The target is a DUF2922 domain-containing protein from Vagococcus: MYESISKKLQLIFVNGAGSSNTISPRLFREELTSPEVQSWMDRFCELGLFYSTDKQMPLYTEKKAARIVETKTTEIFNVSKDGDSPELG

The binder is a nanobody (VHH), and it starts as: QVQLVESGGGLVQAGDSLRLSCAASGLTSYILAMGWFRQAPGREREFVASILDNGITSYGTDSVKGRFAISRDNAKNTMYLQMNSLKPEDTAVYYCAALGFPSGYNLWSYWGQGTQVTVSS

Backbone model:
């Protein structure tokens, strides 16, 4: 059996239609703080650079939330990986 | 941490096309967005185009959007600006910039040295 954990940071914003738009940085520090993330998101909204021309609206008008989502995968079996190896994962 | 090197500038005639490149190196996994800015003599630096890591693009004016196209090759960590139907008013130094997460106070934390684009009539 193998276990794996993946982490995804979600920076969640309100768009011009009142819906959510999310940005997920590929890499981030584990010790992010709430004030640091909130300040960054506020300044990102202040750029005002990102706009949907299809929907005629801004994409990132206000910060909404930021969260780290962990996905734990426990593989019970995998015919492509299963063998006689006693892998300790 | 991140180094940006522009290339592809030059002297062209009105109506011509030109493609700018910006190669990123160093800690490029921290880059969330890349963009192009330009500055003509005696004028303020202006936003031209940007591209987020997720592929969302933005352009500074409708006239630029109809003529310029930004793209990114993630495998090469290289951003491009395809400039078509060039006009004399496009003459400027073009700067590549990168936005990191979380960056310091200035979101556009990394800048190239600039490449000159000159469009003669």
């Amino acid at each position: 059996m193998y276990e794996s954990i993946s982490k995804k940071l979600q920076l969640i914003f309100v768009n011009g239609a009142g819906s959510s738009n999310t940005i997920s940085p590929r890499l981030f520090r584990e010790e992010l703080t709430s004030p640091e993330v909130q300040s960054w998101m506020d300044r990102f909204c202040e750029l005002g650079l990102f706009y949907s021309t299809d929907k005629q609206m801004p994409l990132y008008t206000e910060k909404k939330a930021a969260r780290i989502v962990e996905t734990k995968t426990t593989e019970i079996f995998n015919v492509s990986k299963d063998g006689d190896s006693p892998e300790l994962g | 941490q991140v180094q940006l090197v522009e290339s592809g500038g030059g002297l062209v005639q009105a109506g011509d096309s030109l493609r700018l490149s910006c190669a990123a190196s160093g800690l490029t996994s921290y880059i969330l967005a890349m963009g192009w800015f330009r500055q003509a003599p005696g004028r303020e630096r202006e936003f031209v185009a940007s591209i987020l890591d997720n592929g969302i693009t933005s352009y500074g004016t409708d006239s630029v959007k109809g003529r310029f196209a930004i793209s990114r090759d993630n495998a090469k960590n290289t951003m491009y600006l395809q400039m078509n139907s060039l006009k004399p008013e496009d003459t400027a130094v073009y700067y590549c910039a990168a936005l990191g997460f979380p960056s310091g106070y200035n979101l556009w934390s990394y800048w190239g040295q600039g490449t000159q684009v000159t469009v003669s009539s």

The site combines a helical face of the target (Trp40, Arg43, Phe44, Leu47), strand residues (Leu9, Leu11, Ile23) and loops, one running from Ser24 to Arg29 and others bearing Leu49, Phe50, Leu59 and Tyr60. Both chains are numbered sequentially, with no antibody scheme. Every structure and outcome here is computed rather than measured. Each mutant is compared with the parent sequence, meaning the best design up to that point.

The first mutant changes Tyr30 to Asp and Leu32 to Met in CDR1, and Leu99 to Phe and Pro102 to Leu in CDR3. Predicted binding is stronger. Asp30 and Met32 keep their predecessors' contacts, while Phe99 adds the target's Leu47 to Trp40 and Phe44. Leu102 leaves the target's Leu32 for Glu36 and Trp40. Fuller coverage of the helix may outweigh the loss of hydrogen bonds to Trp40, though no single substitution can be credited. All four carry forward.

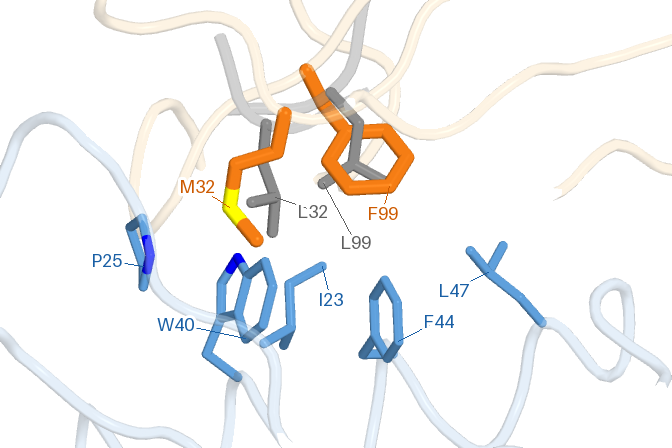
Leu32 to Met and Leu99 to Phe, with old side chains in gray, new ones in orange, and the target's Ile23, Pro25, Trp40, Phe44 and Leu47 in blue. In every panel, a dashed line is a polar contact in that particular model; a bond that most other predictions lack is treated as absent in the text.

With Leu52 to Val in CDR2, the binder is predicted to underperform the parent sequence. Leucine lies against the target's Phe44, Phe50 and Tyr60. Valine keeps Phe50 and picks up Ile23, but seems too short to span this aromatic cluster.

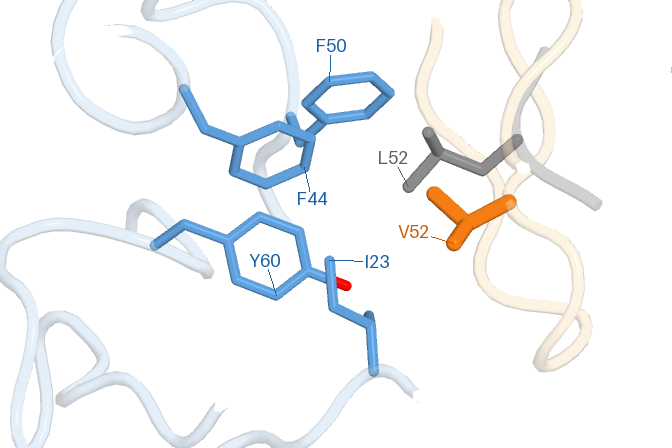
Leu52 to Val, with the target's Ile23, Phe44, Phe50 and Tyr60.

Asp53 to Asn, also in CDR2, is modelled as affinity-enhancing. The binder gives up a salt bridge with the target's Arg26, and the neutral amide instead rests on Ile23 and hydrogen bonds to the Ser24 backbone. That closer fit to the target's chain appears to be worth more than the charge pair. Asn53 joins the parent sequence.

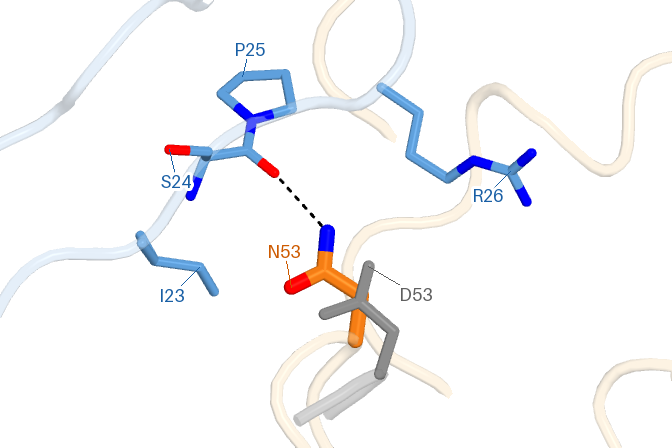
Asp53 to Asn, with the target's Ile23, Ser24, Pro25 and Arg26.

Predicted binding after Ser29 to Ala in CDR1 is about the same. Serine sits against the target's Leu27, while alanine only grazes Arg26 and Leu27. The contact seems to matter little, and Ser29 stays.

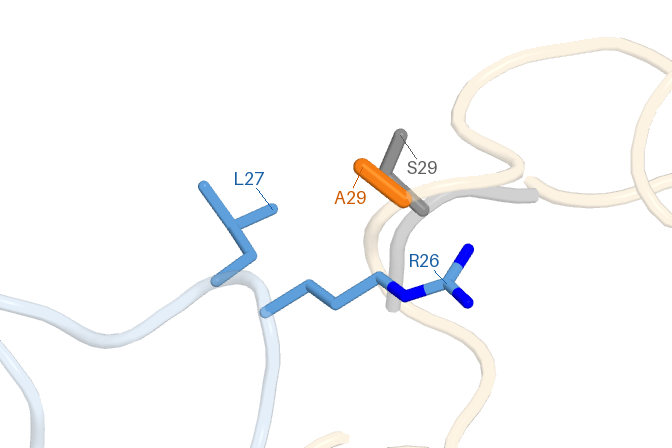
Ser29 to Ala, beside the target's Arg26 and Leu27.

Reverting Asp30 to Tyr and Met32 to Leu leaves the binder far behind the parent sequence in the prediction. Tyrosine makes fuller contact with the target's Leu27 than aspartate does here, but Leu32 holds Ile23 and Pro25 without reaching Trp40. Methionine's longer, flexible chain may bridge these residues better, although either reversion could be responsible.

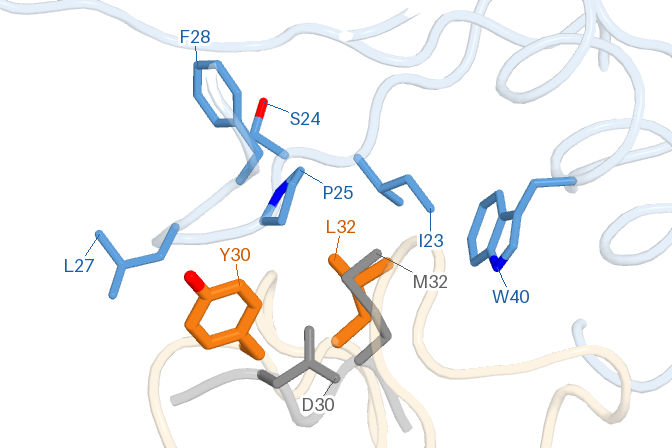
Met32 to Leu and Asp30 to Tyr, with the target's Ile23, Pro25, Leu27 and Trp40.

Gly100 to Arg in CDR3 is computed to roughly preserve affinity. Both residues hydrogen bond to the target's Trp40 through their backbone, and the new side chain finds no partner, which probably explains the tolerance. Gly100 is retained.

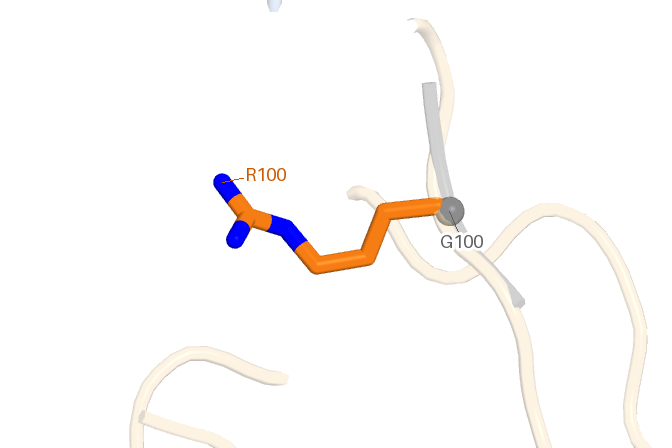
Gly100 to Arg, with no target residue close enough to be drawn.

After Ser103 to Asp and Leu107 to Val, both in CDR3, binding is predicted to be stronger. Position 103 has no lasting contact either way, and valine keeps the target's Arg43 and Leu47 while letting go of Trp40 and Phe44. These local contacts don't explain the gain. It may come from CDR1, where Asp30 now settles against the target's Pro25 and Arg26 and hydrogen bonds to the Arg26 backbone. Both substitutions enter the parent sequence.

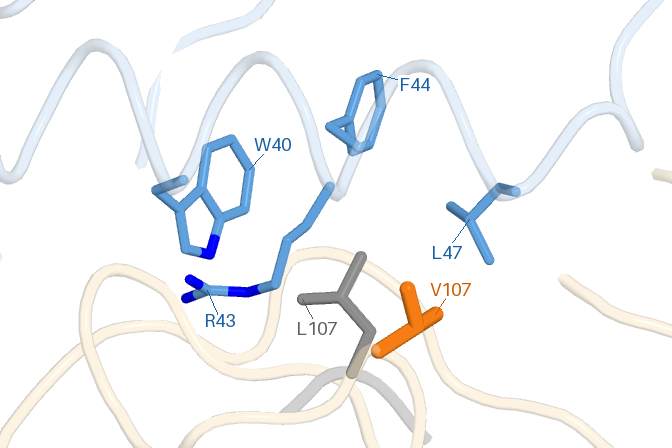
Leu107 to Val, with the target's Trp40, Arg43, Phe44 and Leu47.

A mutant spanning all three CDRs combines Thr28 to Tyr, Asn54 to Ser, Ser58 to Asp and Gly104 to Leu. It is predicted to underperform by a wide margin. Tyr28, like threonine, only brushes the target's Leu27. Ser54 loses asparagine's contact with Ile23 and its hydrogen bond to Tyr60, and Leu104 loses glycine's backbone bond to Arg43. Asp58 moves a hydrogen bond from the Leu49 backbone to that of Phe50, placing a charge beside hydrophobic side chains. Any of the last three could be costly.

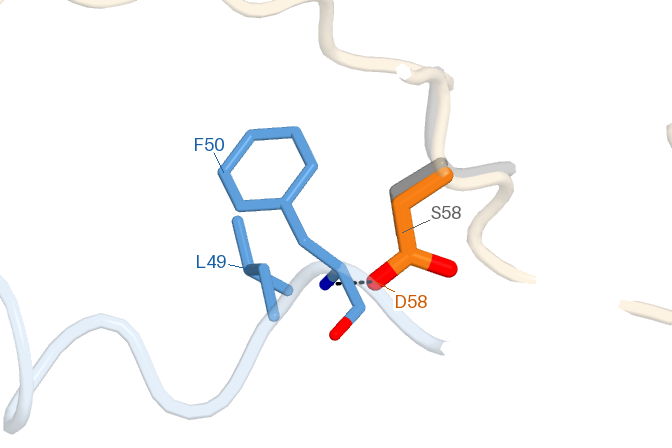
Ser58 to Asp, with the target's Leu49 and Phe50.

Returning Asn53 to Asp is modelled as sharply affinity-lowering. Aspartate regains its salt bridge with the target's Arg26 but abandons Ile23 and the Ser24 backbone. Meanwhile the binder's Asp30 loses the salt bridge it makes with Arg26 in the parent sequence, along with its backbone bond to the target's Leu27. The two aspartates appear to compete for one arginine.

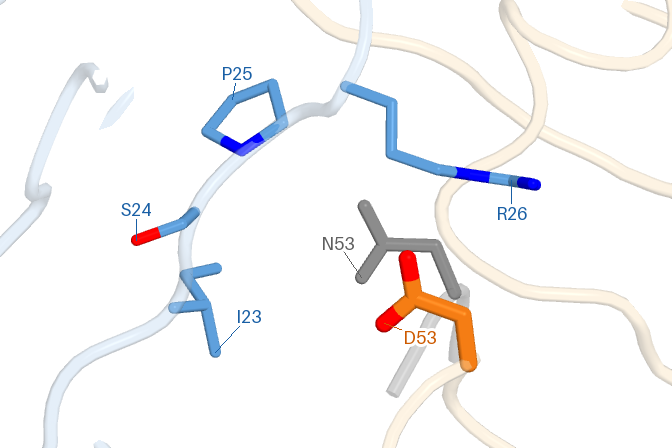
Asn53 to Asp, with the target's Ile23, Ser24, Pro25 and Arg26.

Predicted binding after Asp30 to Arg and Phe101 to Pro is far weaker, and the nanobody shifts position. Arg30 brings a like charge toward the target's Arg26 and keeps only the Leu27 contact. In CDR3, Phe101 fills a hydrophobic pocket formed by the target's Leu9, Leu11, Pro25, Phe28 and Trp40, whereas proline reaches only Pro25. Both losses look serious, and this mutant cannot separate them.

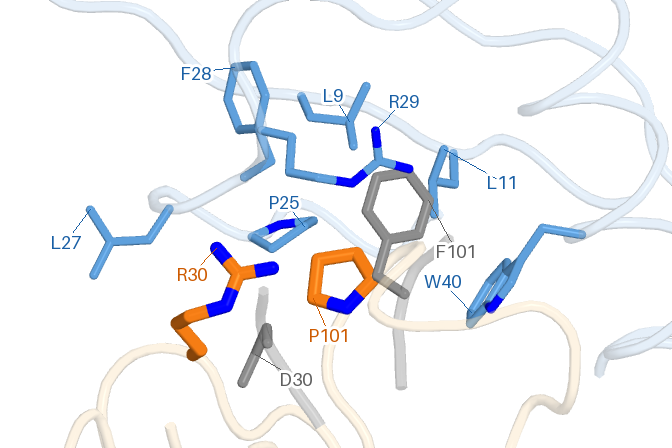
Phe101 to Pro and Asp30 to Arg, with the target's Leu9, Leu11, Pro25, Leu27, Phe28 and Trp40.

With Leu52 to Lys and Thr57 to Ile in CDR2, the binder falls far short of the parent sequence, and the prediction cannot place it reliably. Thr57 only skims the target's Phe50, but Leu52 nestles among Ile23, Phe44, Phe50 and Tyr60. Burying a charge there is the likelier problem, though there are no trustworthy new contacts to check.

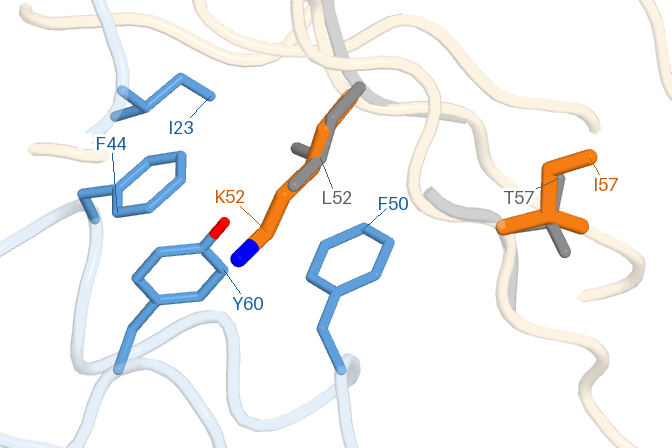
Leu52 to Lys and Thr57 to Ile, laid onto the parent sequence's pose, with the target's Ile23, Phe44, Phe50 and Tyr60.

Asp30 to Gln with Ser58 to Ile is computed to lower affinity greatly. Glutamine keeps none of aspartate's hold on the target's Pro25, Arg26 and Leu27. Isoleucine has no hydroxyl, loses the hydrogen bond to the Leu49 backbone, and ends up on the target's Tyr51. The pose moves and CDR2 slips off Phe50, perhaps because polar anchors vanish on both sides of the site.

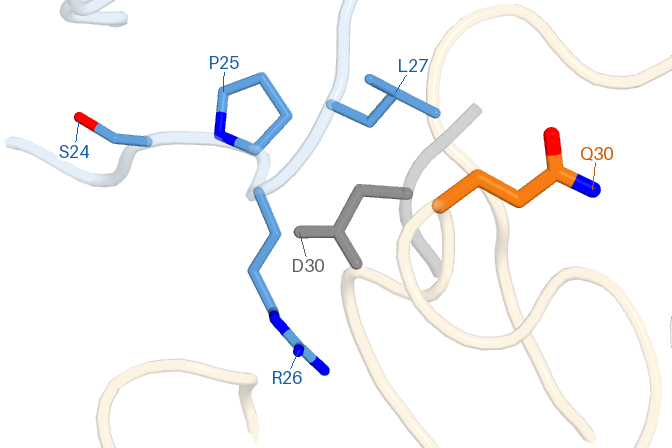
Asp30 to Gln, with the target's Ser24, Pro25, Arg26 and Leu27.

Binding after Tyr105 to Asp in CDR3 is expected to be weaker. An acid near the target's Arg43 sounds attractive, but no salt bridge forms, and the backbone hydrogen bond that Tyr105 makes to Arg43 disappears. The substitution may disturb how the loop presents its backbone.

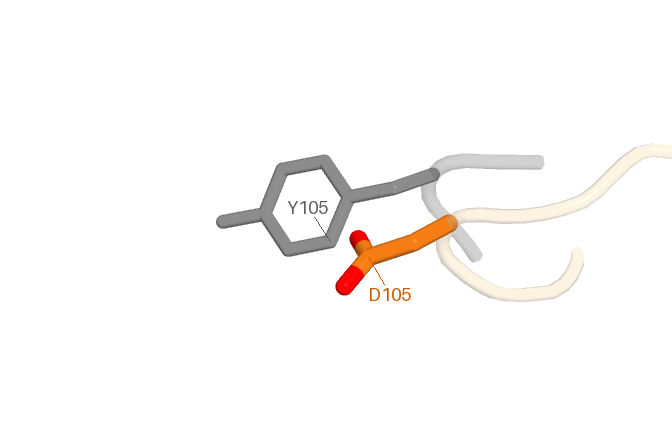
Tyr105 to Asp, with no target residue close enough to be drawn.

Given Asn53 to Thr and Phe99 to Tyr, the binder is predicted to trail the parent sequence. Threonine stays on the target's Ile23 but swaps the Ser24 backbone bond for one to Arg26. Tyrosine adds hydrogen bonds to Trp40 while losing contact with Arg43. The new bonds apparently do not repay what is lost, though the cost could lie at either position.

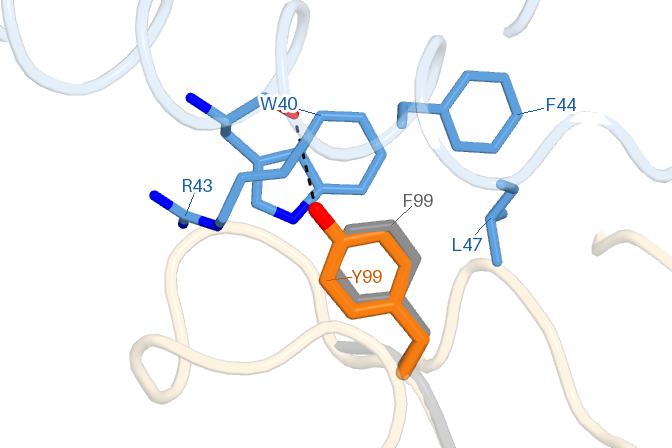
Phe99 to Tyr, with the target's Trp40, Arg43, Phe44 and Leu47.

Ile56 to Leu in CDR2 with Phe99 to Gln is modelled as severely affinity-lowering, and no dependable pose emerges. In the parent sequence, Ile56 covers the target's Phe50 and Leu59, and Phe99 lies across Trp40, Arg43, Phe44 and Leu47. Replacing that ring with a polar amide is the more drastic change and the likelier cause.

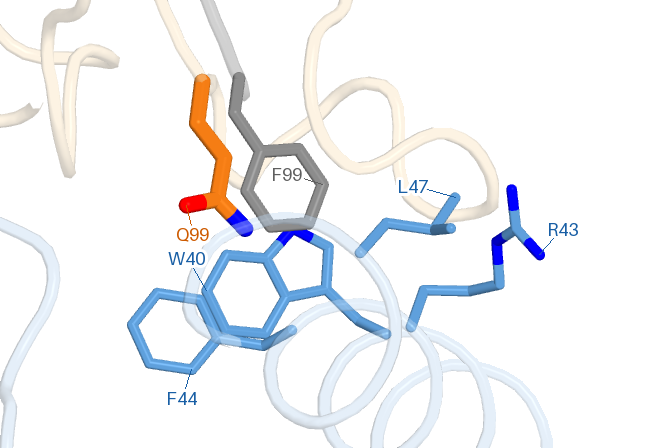
Phe99 to Gln, with the target's Trp40, Arg43, Phe44 and Leu47.

Another mutant takes Ser50 to Leu, Thr57 to Arg, Phe99 to Trp and Tyr105 to Ser. Predicted binding is weaker. Leu50 adds the target's Leu49 to its Phe50 contact, Arg57 finds no stable partner, Trp99 keeps phenylalanine's contacts, and Ser105 keeps the backbone bond to Arg43. Little here explains the decline, but the binder's Asp30 loses its salt bridge and Ile56 leaves Phe50, so the added bulk may unsettle the fit.

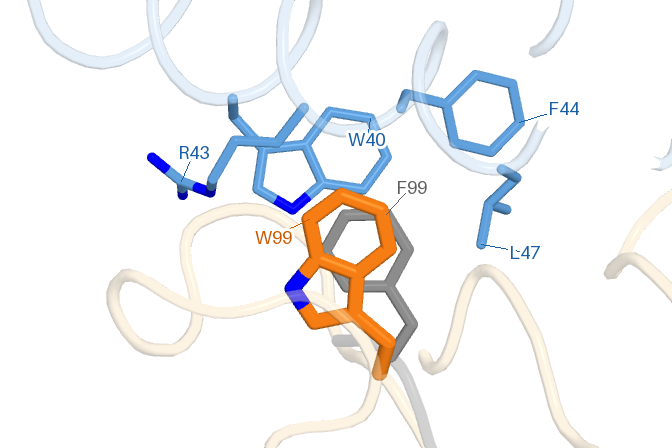
Phe99 to Trp, with the target's Trp40, Arg43, Phe44 and Leu47.

The best design overall carries Asp30, Met32, Asn53, Phe99, Leu102, Asp103 and Val107. It is predicted to bind far better than the starting nanobody, with a confidently modelled interface: QVQLVESGGGLVQAGDSLRLSCAASGLTSDIMAMGWFRQAPGREREFVASILNNGITSYGTDSVKGRFAISRDNAKNTMYLQMNSLKPEDTAVYYCAAFGFLDGYNVWSYWGQGTQVTVSS

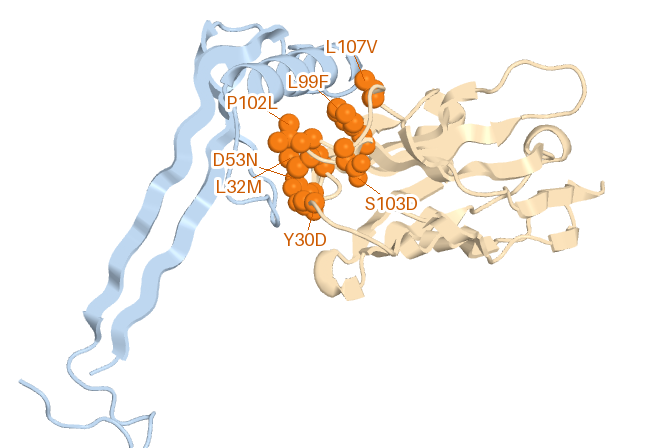
The whole final complex, with the target in pale blue, the binder in pale orange and the side chains that differ from the start as orange spheres.

For this target, the predictions favor a hydrophobic center with carefully placed polar contacts around it. The binder's Phe101 fills the pocket by the target's Leu9 and Leu11, Phe99 lies on the helix, Met32 spans Ile23 to Trp40, and Leu52 reaches the aromatic cluster around Phe50. Around these, the preferred design has an acid at 30 for the target's Arg26, neutral amides at 53 and 54 for the Ser24 backbone and Tyr60, and a small hydroxyl at 58 for the Leu49 backbone. The backbone at 104 and 105 should stay within reach of Arg43, while positions 29 and 100 show some tolerance.

The clearest things to avoid, each tested alone, are a shorter side chain at 52 and an aspartate at 53 or 105. Combined mutants also argue, less directly, against a charge at 52, a polar side chain at 99, and giving up the ring at 101 or the acid at 30.